# Mutational analysis of a nanobody designed against a sulfurtransferase

The target was the thiosulfate/3-mercaptopyruvate sulfurtransferase of *Corynebacterium cystitidis*.

Target sequence: MELLITPDQLRFLRERAAVVVFHASMGPNPPTQVMCGAYVADLEGDFSDASDPLPHTVPHQIQEVFASYGVSEDTPVVVYDSDGATAARIWWLARVAGVRDVALLDGGLNAWVSAGGELCAPQDKPATPGSFLSSPTWSLLVDADEVERTDRTVVDARSHDRFTGVVEEPRPGLRCGHIPGSRNVPYTEVYNPDGTFKTPEELAKLFPDDHLVFSCGSGVTACVDAFAATLAGRKDLVVYEGSWSQWGRPDSGREIATKATR

Starting nanobody, numbered sequentially along the chain: QVQLVESGGGLVQAGGSLRLSCAASGSILKIKAMGWYRQAPGKQREVVATSSSRGRIYYADSVKGRFTISRDNDKNTVDLQMNNLKPEDTADYYCRARVWVSRRDWVEYWGQGTQVTVSS

Here is the predicted structure of the unmutated complex.
Amino acid sequence: MELLITPDQLRFLRERAAVVVFHASMGPNPPTQVMCGAYVADLEGDFSDASDPLPHTVPHQIQEVFASYGVSEDTPVVVYDSDGATAARIWWLARVAGVRDVALLDGGLNAWVSAGGELCAPQDKPATPGSFLSSPTWSLLVDADEVERTDRTVVDARSHDRFTGVVEEPRPGLRCGHIPGSRNVPYTEVYNPDGTFKTPEELAKLFPDDHLVFSCGSGVTACVDAFAATLAGRKDLVVYEGSWSQWGRPDSGREIATKATR
Amino acid sequence: QVQLVESGGGLVQAGGSLRLSCAASGSILKIKAMGWYRQAPGKQREVVATSSSRGRIYYADSVKGRFTISRDNDKNTVDLQMNNLKPEDTADYYCRARVWVSRRDWVEYWGQGTQVTVSS
């Protein structure tokens, strides 16, 4: 399965296979209208670790989370969202879990609706869970010590104003700036105005290196840049889950920078 | 802004029980999570139990089976039922609330704390 599929390709695939579709979501208001047959993948719920002090870290039992939606290693999975911010996080977590066939719906909810797709209430979990035989690929996620010693280029998916420290972080108490030596690729830059991804050739200009670690506020939009870099053919990609929520703490002991770089 | 008011602390014999309560009040509230933390003298503040608005509950290993957290979303309260109390449960107990302030942003509020003393 390709990394990106269109609404028509998804319709065709669903006629031939038992595809699991997720509407990725975060924030206070989960969606009440989703693609018919889709589940909500809630980053405020079971797709994030409730016990971790950081906002959106991977659940310890990520395979059990996907299995509760009927997902196994061989299950075709398609993920979308409404705003371009969350679907790639669920895609990344599916890769950590060992799902072999996971794609994003190009253009998200708006593309589905524009193609005449129907909306329904979210699907309830199935009675029969899936299963996983392999262990999770935890190496796709790195901690702050790994970021500090890495030879990978650090890419920050936050807005330019947050990266340079011109504006305060949304969560109070965090320092303003970025990880020293990092590049800024705001996640919104990977999209065309209509919400589809830019071409692999265009994306390659944003991600010139093959060895990248992605950061953002909480490890969610970092996955958007990771997906875009994957479309551009970049191979050695990891996500720093703690992101600015950890690095930017006054008590982290980590150096920060505010110099405008790109 | 949001105020957190704790109640229910005090002195209790080992093996006894206490119930802590915390009420959040203020402007329009959309609670992300509420929980209880504690700090014993000379120690760092630690999580005791948390409850999210999405039904996720966490307990520290040291209190599992003895403590029960419960929420009332309509009243914006969180209670901690503490049973079979031990001297090592002696600490200041703090309520924490995480409250949404936008689609993606939330802030934390802390109560002033309530003292629990467990005598042997």

All structures and changes in binding described here were predicted by a computational model, and none was measured.

## Trial 1. K32H and W106Q

Versus the starting design, which served as the first reference, K32H with W106Q was predicted to bind worse. Binder K32 in CDR1 had formed a salt bridge with target E44, while W106 in CDR3 had rested against target P55 and R171. The mutant could not be placed reliably, so loss of these interactions was only a possible explanation. Neither mutation was kept.

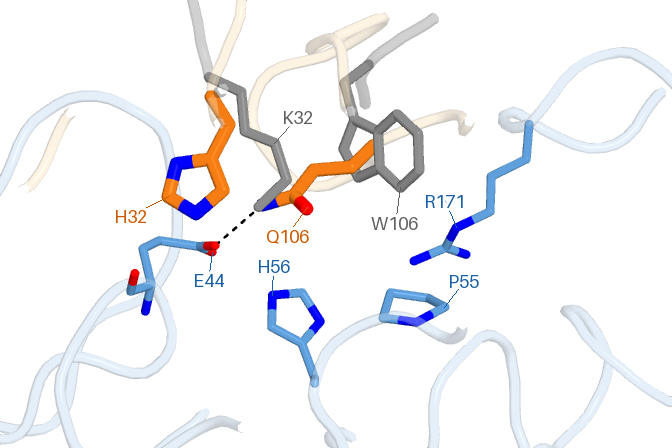
Binder mutations K32H and W106Q, with old side chains in gray, new ones in orange and target E44, P55, H56 and R171 in blue. The close-ups each come from a single predicted structure, whose polar contacts are dashed; the text goes by what most predictions agree on, which may be fewer bonds.

## Trial 2. Y58K, D105Y and V107T

Following Y58K, D105Y and V107T, the modelled complex was more stable, and this variant became the reference. In CDR3, D105 had simply lain against target P170. The longer tyrosine also reached target R171 and hydrogen-bonded to target R162. T107 preserved the valine's contact with target P172, whereas K58 in CDR2 gave up the contact with target S51 and found no lasting partner. Y105 was a plausible source of the gain, but the mutations came together and the binder also shifted on the target.

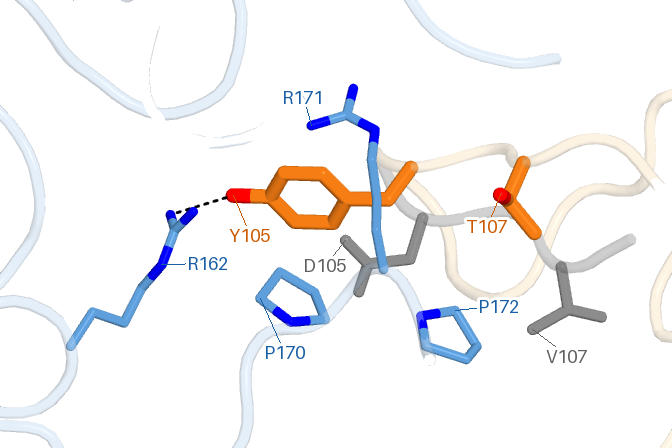
Binder mutations D105Y and V107T beside target R162, P170, R171 and P172.

## Trial 3. K30R and Y105I

Carrying K30R and Y105I, the binder was impaired in predicted binding, and the reference stood. In CDR1, K30 had only grazed target P28 and N29, and arginine hydrogen-bonded to both. I105 still lay against target P170 and R171 but had no hydroxyl to offer target R162. Losing that bond, or the aromatic ring, may have outweighed the new CDR1 contacts.

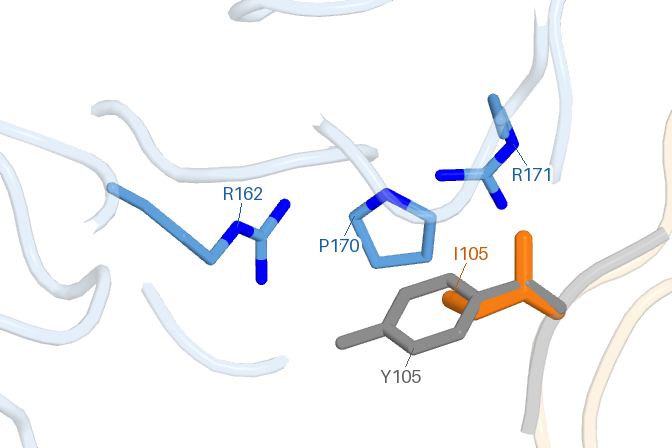
Binder mutation Y105I with target R162, P170 and R171.

## Trial 4. R96M, W106D and E108M

The variant with R96M, W106D and E108M, all in CDR3, seemed in the model to bind less strongly than the reference and was set aside. W106 had hydrogen-bonded to target E44 and covered target P55. Aspartate kept only the main-chain bond to target R171 and brought a negative charge close to E44, probably causing repulsion. M96 lost a marginal contact with target A50, and M108 met target P53 as the glutamate had.

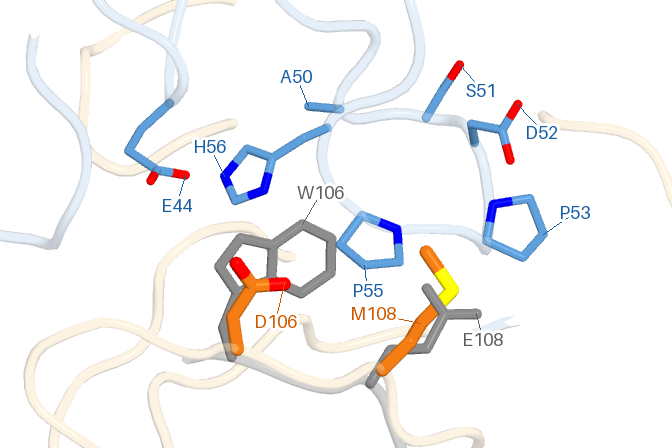
Binder mutations W106D and E108M near target E44, P53, P55 and H56.

## Trial 5. K30A and Y105N

In the computational screen, K30A with Y105N was predicted to weaken binding greatly, and neither was retained. No reliable binding geometry emerged. Because K30 had been peripheral, the likelier cause was the small, polar asparagine, which would struggle to span target R162, P170 and R171 as tyrosine had.

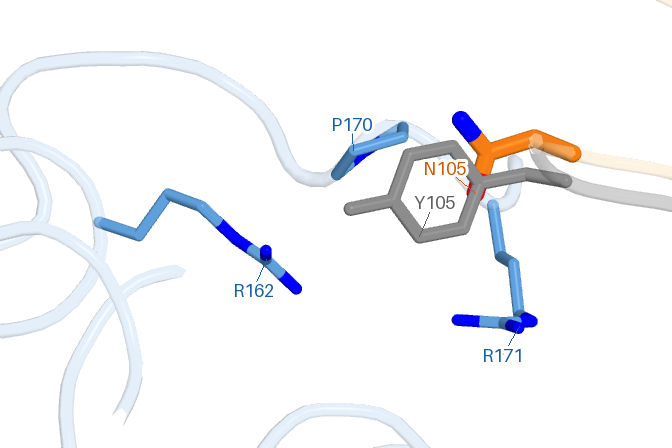
Binder mutation Y105N with target R162, P170 and R171.

## Trial 6. W100F and R103E

With W100F and R103E in CDR3, predicted affinity rose, and both entered the reference. F100 occupied the same patch as tryptophan, on target G27, P28 and E44, and position 103 stayed at the fringe of the interface. Elsewhere, binder R104 regained a salt bridge to target D83, while binder K32 lost its own to E44. The contacts at the mutated positions did not explain the improvement.

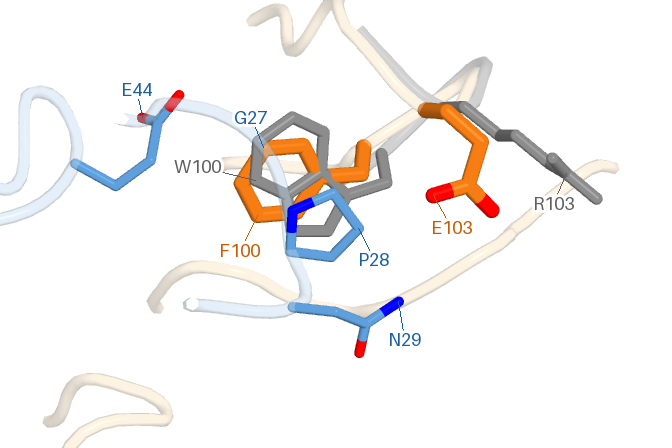
Binder mutations W100F and R103E beside target G27, P28, N29 and E44.

## Trial 7. R104F and T107A

Versus the reference, R104F with T107A was predicted to bind worse, and the pair was dropped. In CDR3, R104 had lain along target M26, paired with target D83 and hydrogen-bonded to target Y187. Phenylalanine reproduced only the nonpolar contact with M26. Since A107 still touched target P172, the missing polar interactions of the arginine were the more likely cost.

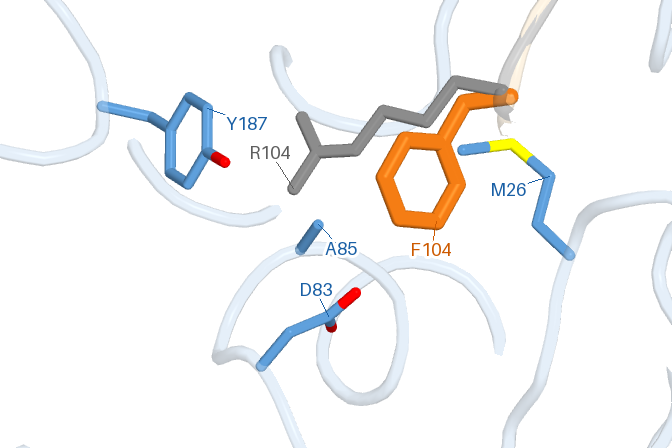
Binder mutation R104F among target M26, D83, A85 and Y187.

## Trial 8. V101Y and R104K

Following V101Y and R104K, the complex was computed to be far less stable, leaving the reference unchanged. The mutant had no dependable structure to interpret. Tyrosine may have been too bulky where V101 of CDR3 met target P172, and lysine, although still positive, may not have bridged target D83 and Y187 as the branched head of arginine did.

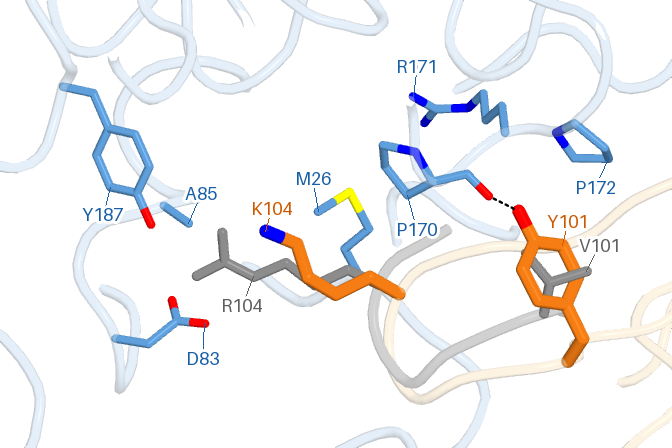
Binder mutations V101Y and R104K with target M26, D83, P172 and Y187.

## Trial 9. F100W, V101I and W106Q

Carrying F100W, V101I and W106Q, the binder was severely impaired in predicted binding and was discarded. In the reference, F100 had covered target G27, P28 and E44, V101 had met target P172, and W106 had engaged target E44, P55 and R171. The mutant's position on the target was uncertain, so the loss could not be traced to any one site.

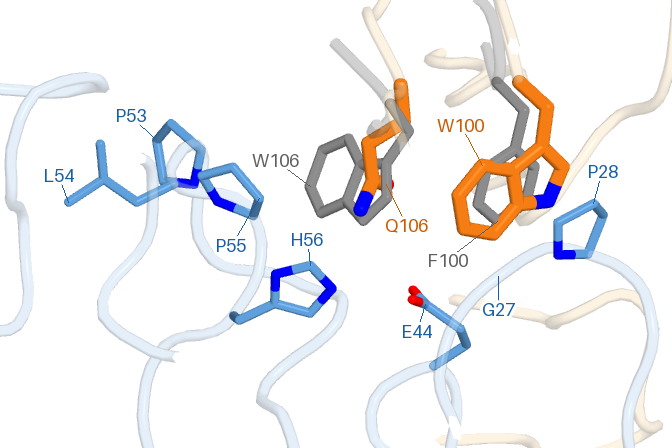
Binder mutations F100W and W106Q near target G27, P28, E44 and P55.

## Trial 10. K32H, F100W and W106Q

The variant with K32H, F100W and W106Q appeared in the model to bind more strongly than the reference, which it replaced. H32 and W100 preserved their predecessors' contacts around target E44. Q106 no longer covered target P55 but kept the hydrogen bonds to target E44 and R171. Unlike aspartate, its neutral amide could donate a bond to the glutamate. Binder Y37 and T50 also gained contacts with target S51.

This variant differed from that of trial 9 only in having H32 and V101, so one or both of those residues accounted for the contrast. K32H and W106Q had fared worse together in trial 1, suggesting that their effect depended on the mutations acquired since.

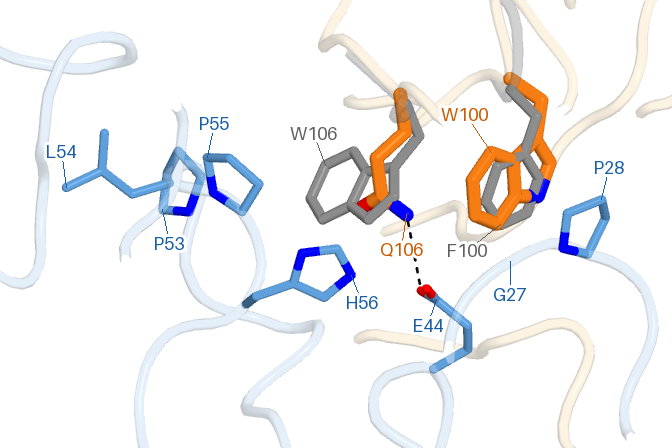
Binder mutations F100W and W106Q with target G27, P28, E44 and P53 to H56.

## Trial 11. T50D and R96K

In the screen, T50D with R96K was predicted to weaken binding greatly, and the reference was retained. D50 in CDR2 still touched target S51, and K96 still hydrogen-bonded to the backbone of target A50. Elsewhere, binder R54 lost contact with target G45, and binder R98 lost its bond to target P53. These modest changes did not explain so large a drop, although partly burying an aspartate could have been costly.

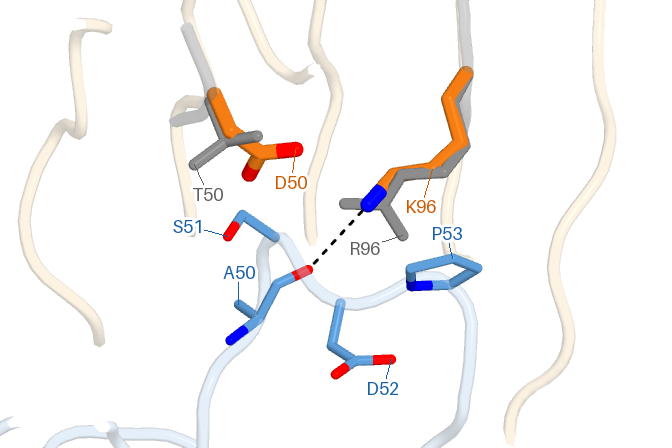
Binder mutations T50D and R96K along target A50, S51, D52 and P53.

## Trial 12. S52T and E108D

With S52T and E108D, predicted affinity increased, and both were carried forward. Position 52 in CDR2 only brushed target A50 before and after, and the shorter D108 drew back from target P53. Binder R96 gained a hydrogen bond to the backbone of target D52, while binder R98 lost one to target L54. Any benefit was probably indirect, as the contacts showed no clear cause.

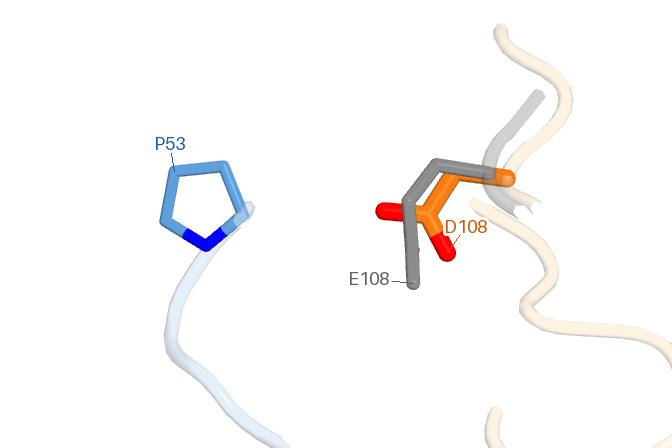
Binder mutation E108D beside target P53.

## Trial 13. R54S, R56E and R96L

Versus the reference, the combination of R54S, R56E and R96L was predicted to bind far worse and was rejected. In CDR2, R54 had formed a salt bridge with target D42, bonded to the backbone of target G27 and P28, and lain against target P30 and E44. Nearby R56 had touched target G45, and R96 had bonded to the backbone of target A50 and D52. None of the replacements held a lasting contact. Removing so much positive charge beside an acidic surface probably added to the loss.

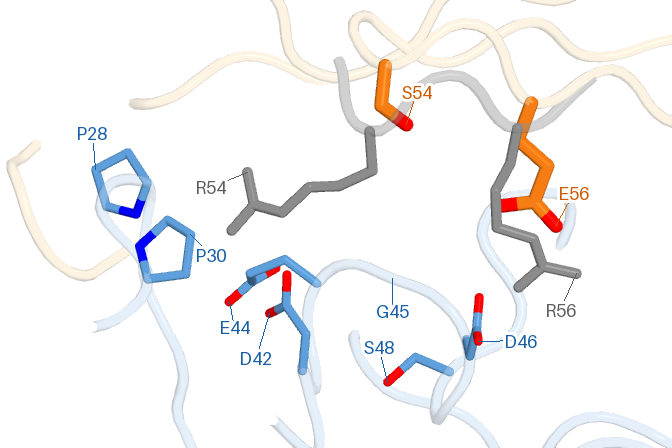
Binder mutations R54S and R56E near target P28, P30, D42, E44 and G45.

## Trial 14. R54I, R96W and Y105F

Following R54I, R96W and Y105F, the modelled complex was much less stable, and the reference again stood. No trustworthy arrangement was found. The mutations removed the groups that had bonded to target D42, R162 and the loop backbones, suggesting that hydrophobic bulk was a poor substitute, though their separate effects were unresolved.

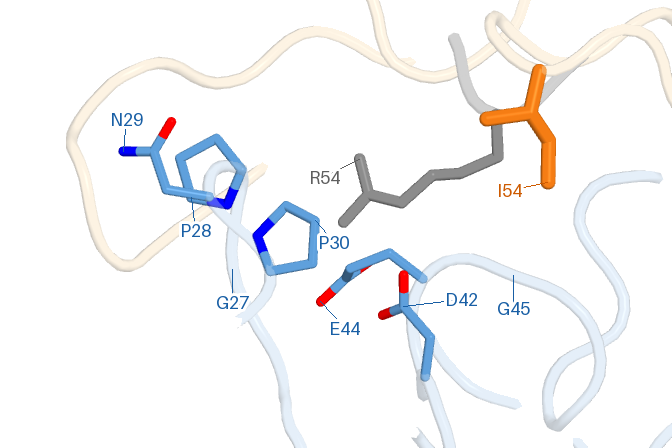
Binder mutation R54I with target G27, P28, P30, D42 and E44.

## Trial 15. H32L, K58Y and V101I

Carrying H32L, K58Y and V101I, the binder had poorer predicted binding than the reference and was not kept. L32 largely withdrew from target E44. K58 had by now acquired a salt bridge to target D49 and a hydrogen bond to target S51, whereas tyrosine merely rested on S51. I101 met target P172 more loosely than valine had, despite its greater size. Any of these changes could have contributed.

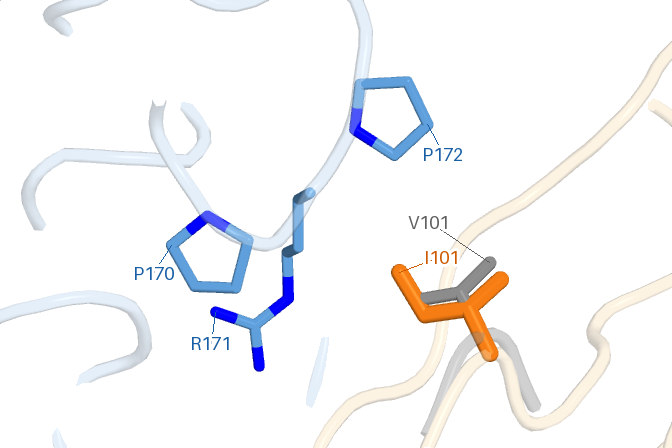
Binder mutation V101I beside target P170, R171 and P172.

## The final design and the preferences of the target

The best design came from trial 12. It carried K32H, S52T, Y58K, R103E, D105Y, W106Q, V107T and E108D, had a confidently modelled interface, and was predicted to bind far better than the start.

Final sequence: QVQLVESGGGLVQAGGSLRLSCAASGSILKIHAMGWYRQAPGKQREVVATSTSRGRIKYADSVKGRFTISRDNDKNTVDLQMNNLKPEDTADYYCRARVWVSERYQTDYWGQGTQVTVSS

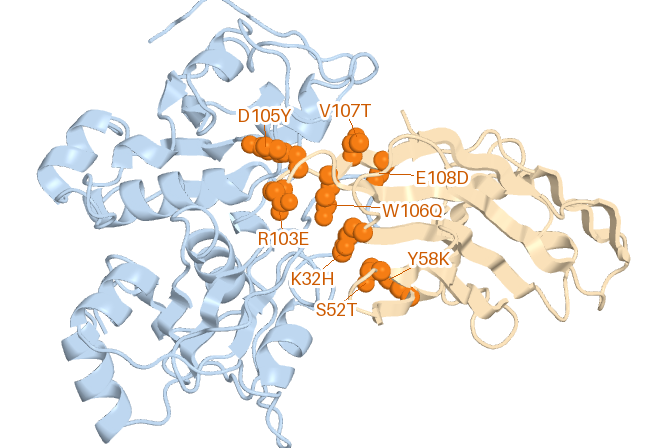
The final complex, with the target in pale blue, the binder in pale orange and side chains that differ from the start as orange spheres.

The predictions favored positive, hydrogen-bonding side chains facing the target's acidic residues and exposed loop backbone. Binder R54 engaged target D42, G27 and P28, binder K58 paired with target D49, and binder R96 and R98 held the backbone between target A50 and P53. Beside target E44, the best design used histidine at binder position 32, an aromatic ring at 100 and a neutral hydrogen-bond donor at 106.

Elsewhere in CDR3, the predictions favored arginine at 104 toward target Y187, tyrosine at 105 across target R162, P170 and R171, and compact valine and threonine at 101 and 107 against target P172. They disfavored variants that replaced R54, R96, R104 or Y105, enlarged V101, or put aspartate at binder position 50 or 106. Because every trial combined mutations, these preferences were inferences, and some depended on the surrounding sequence.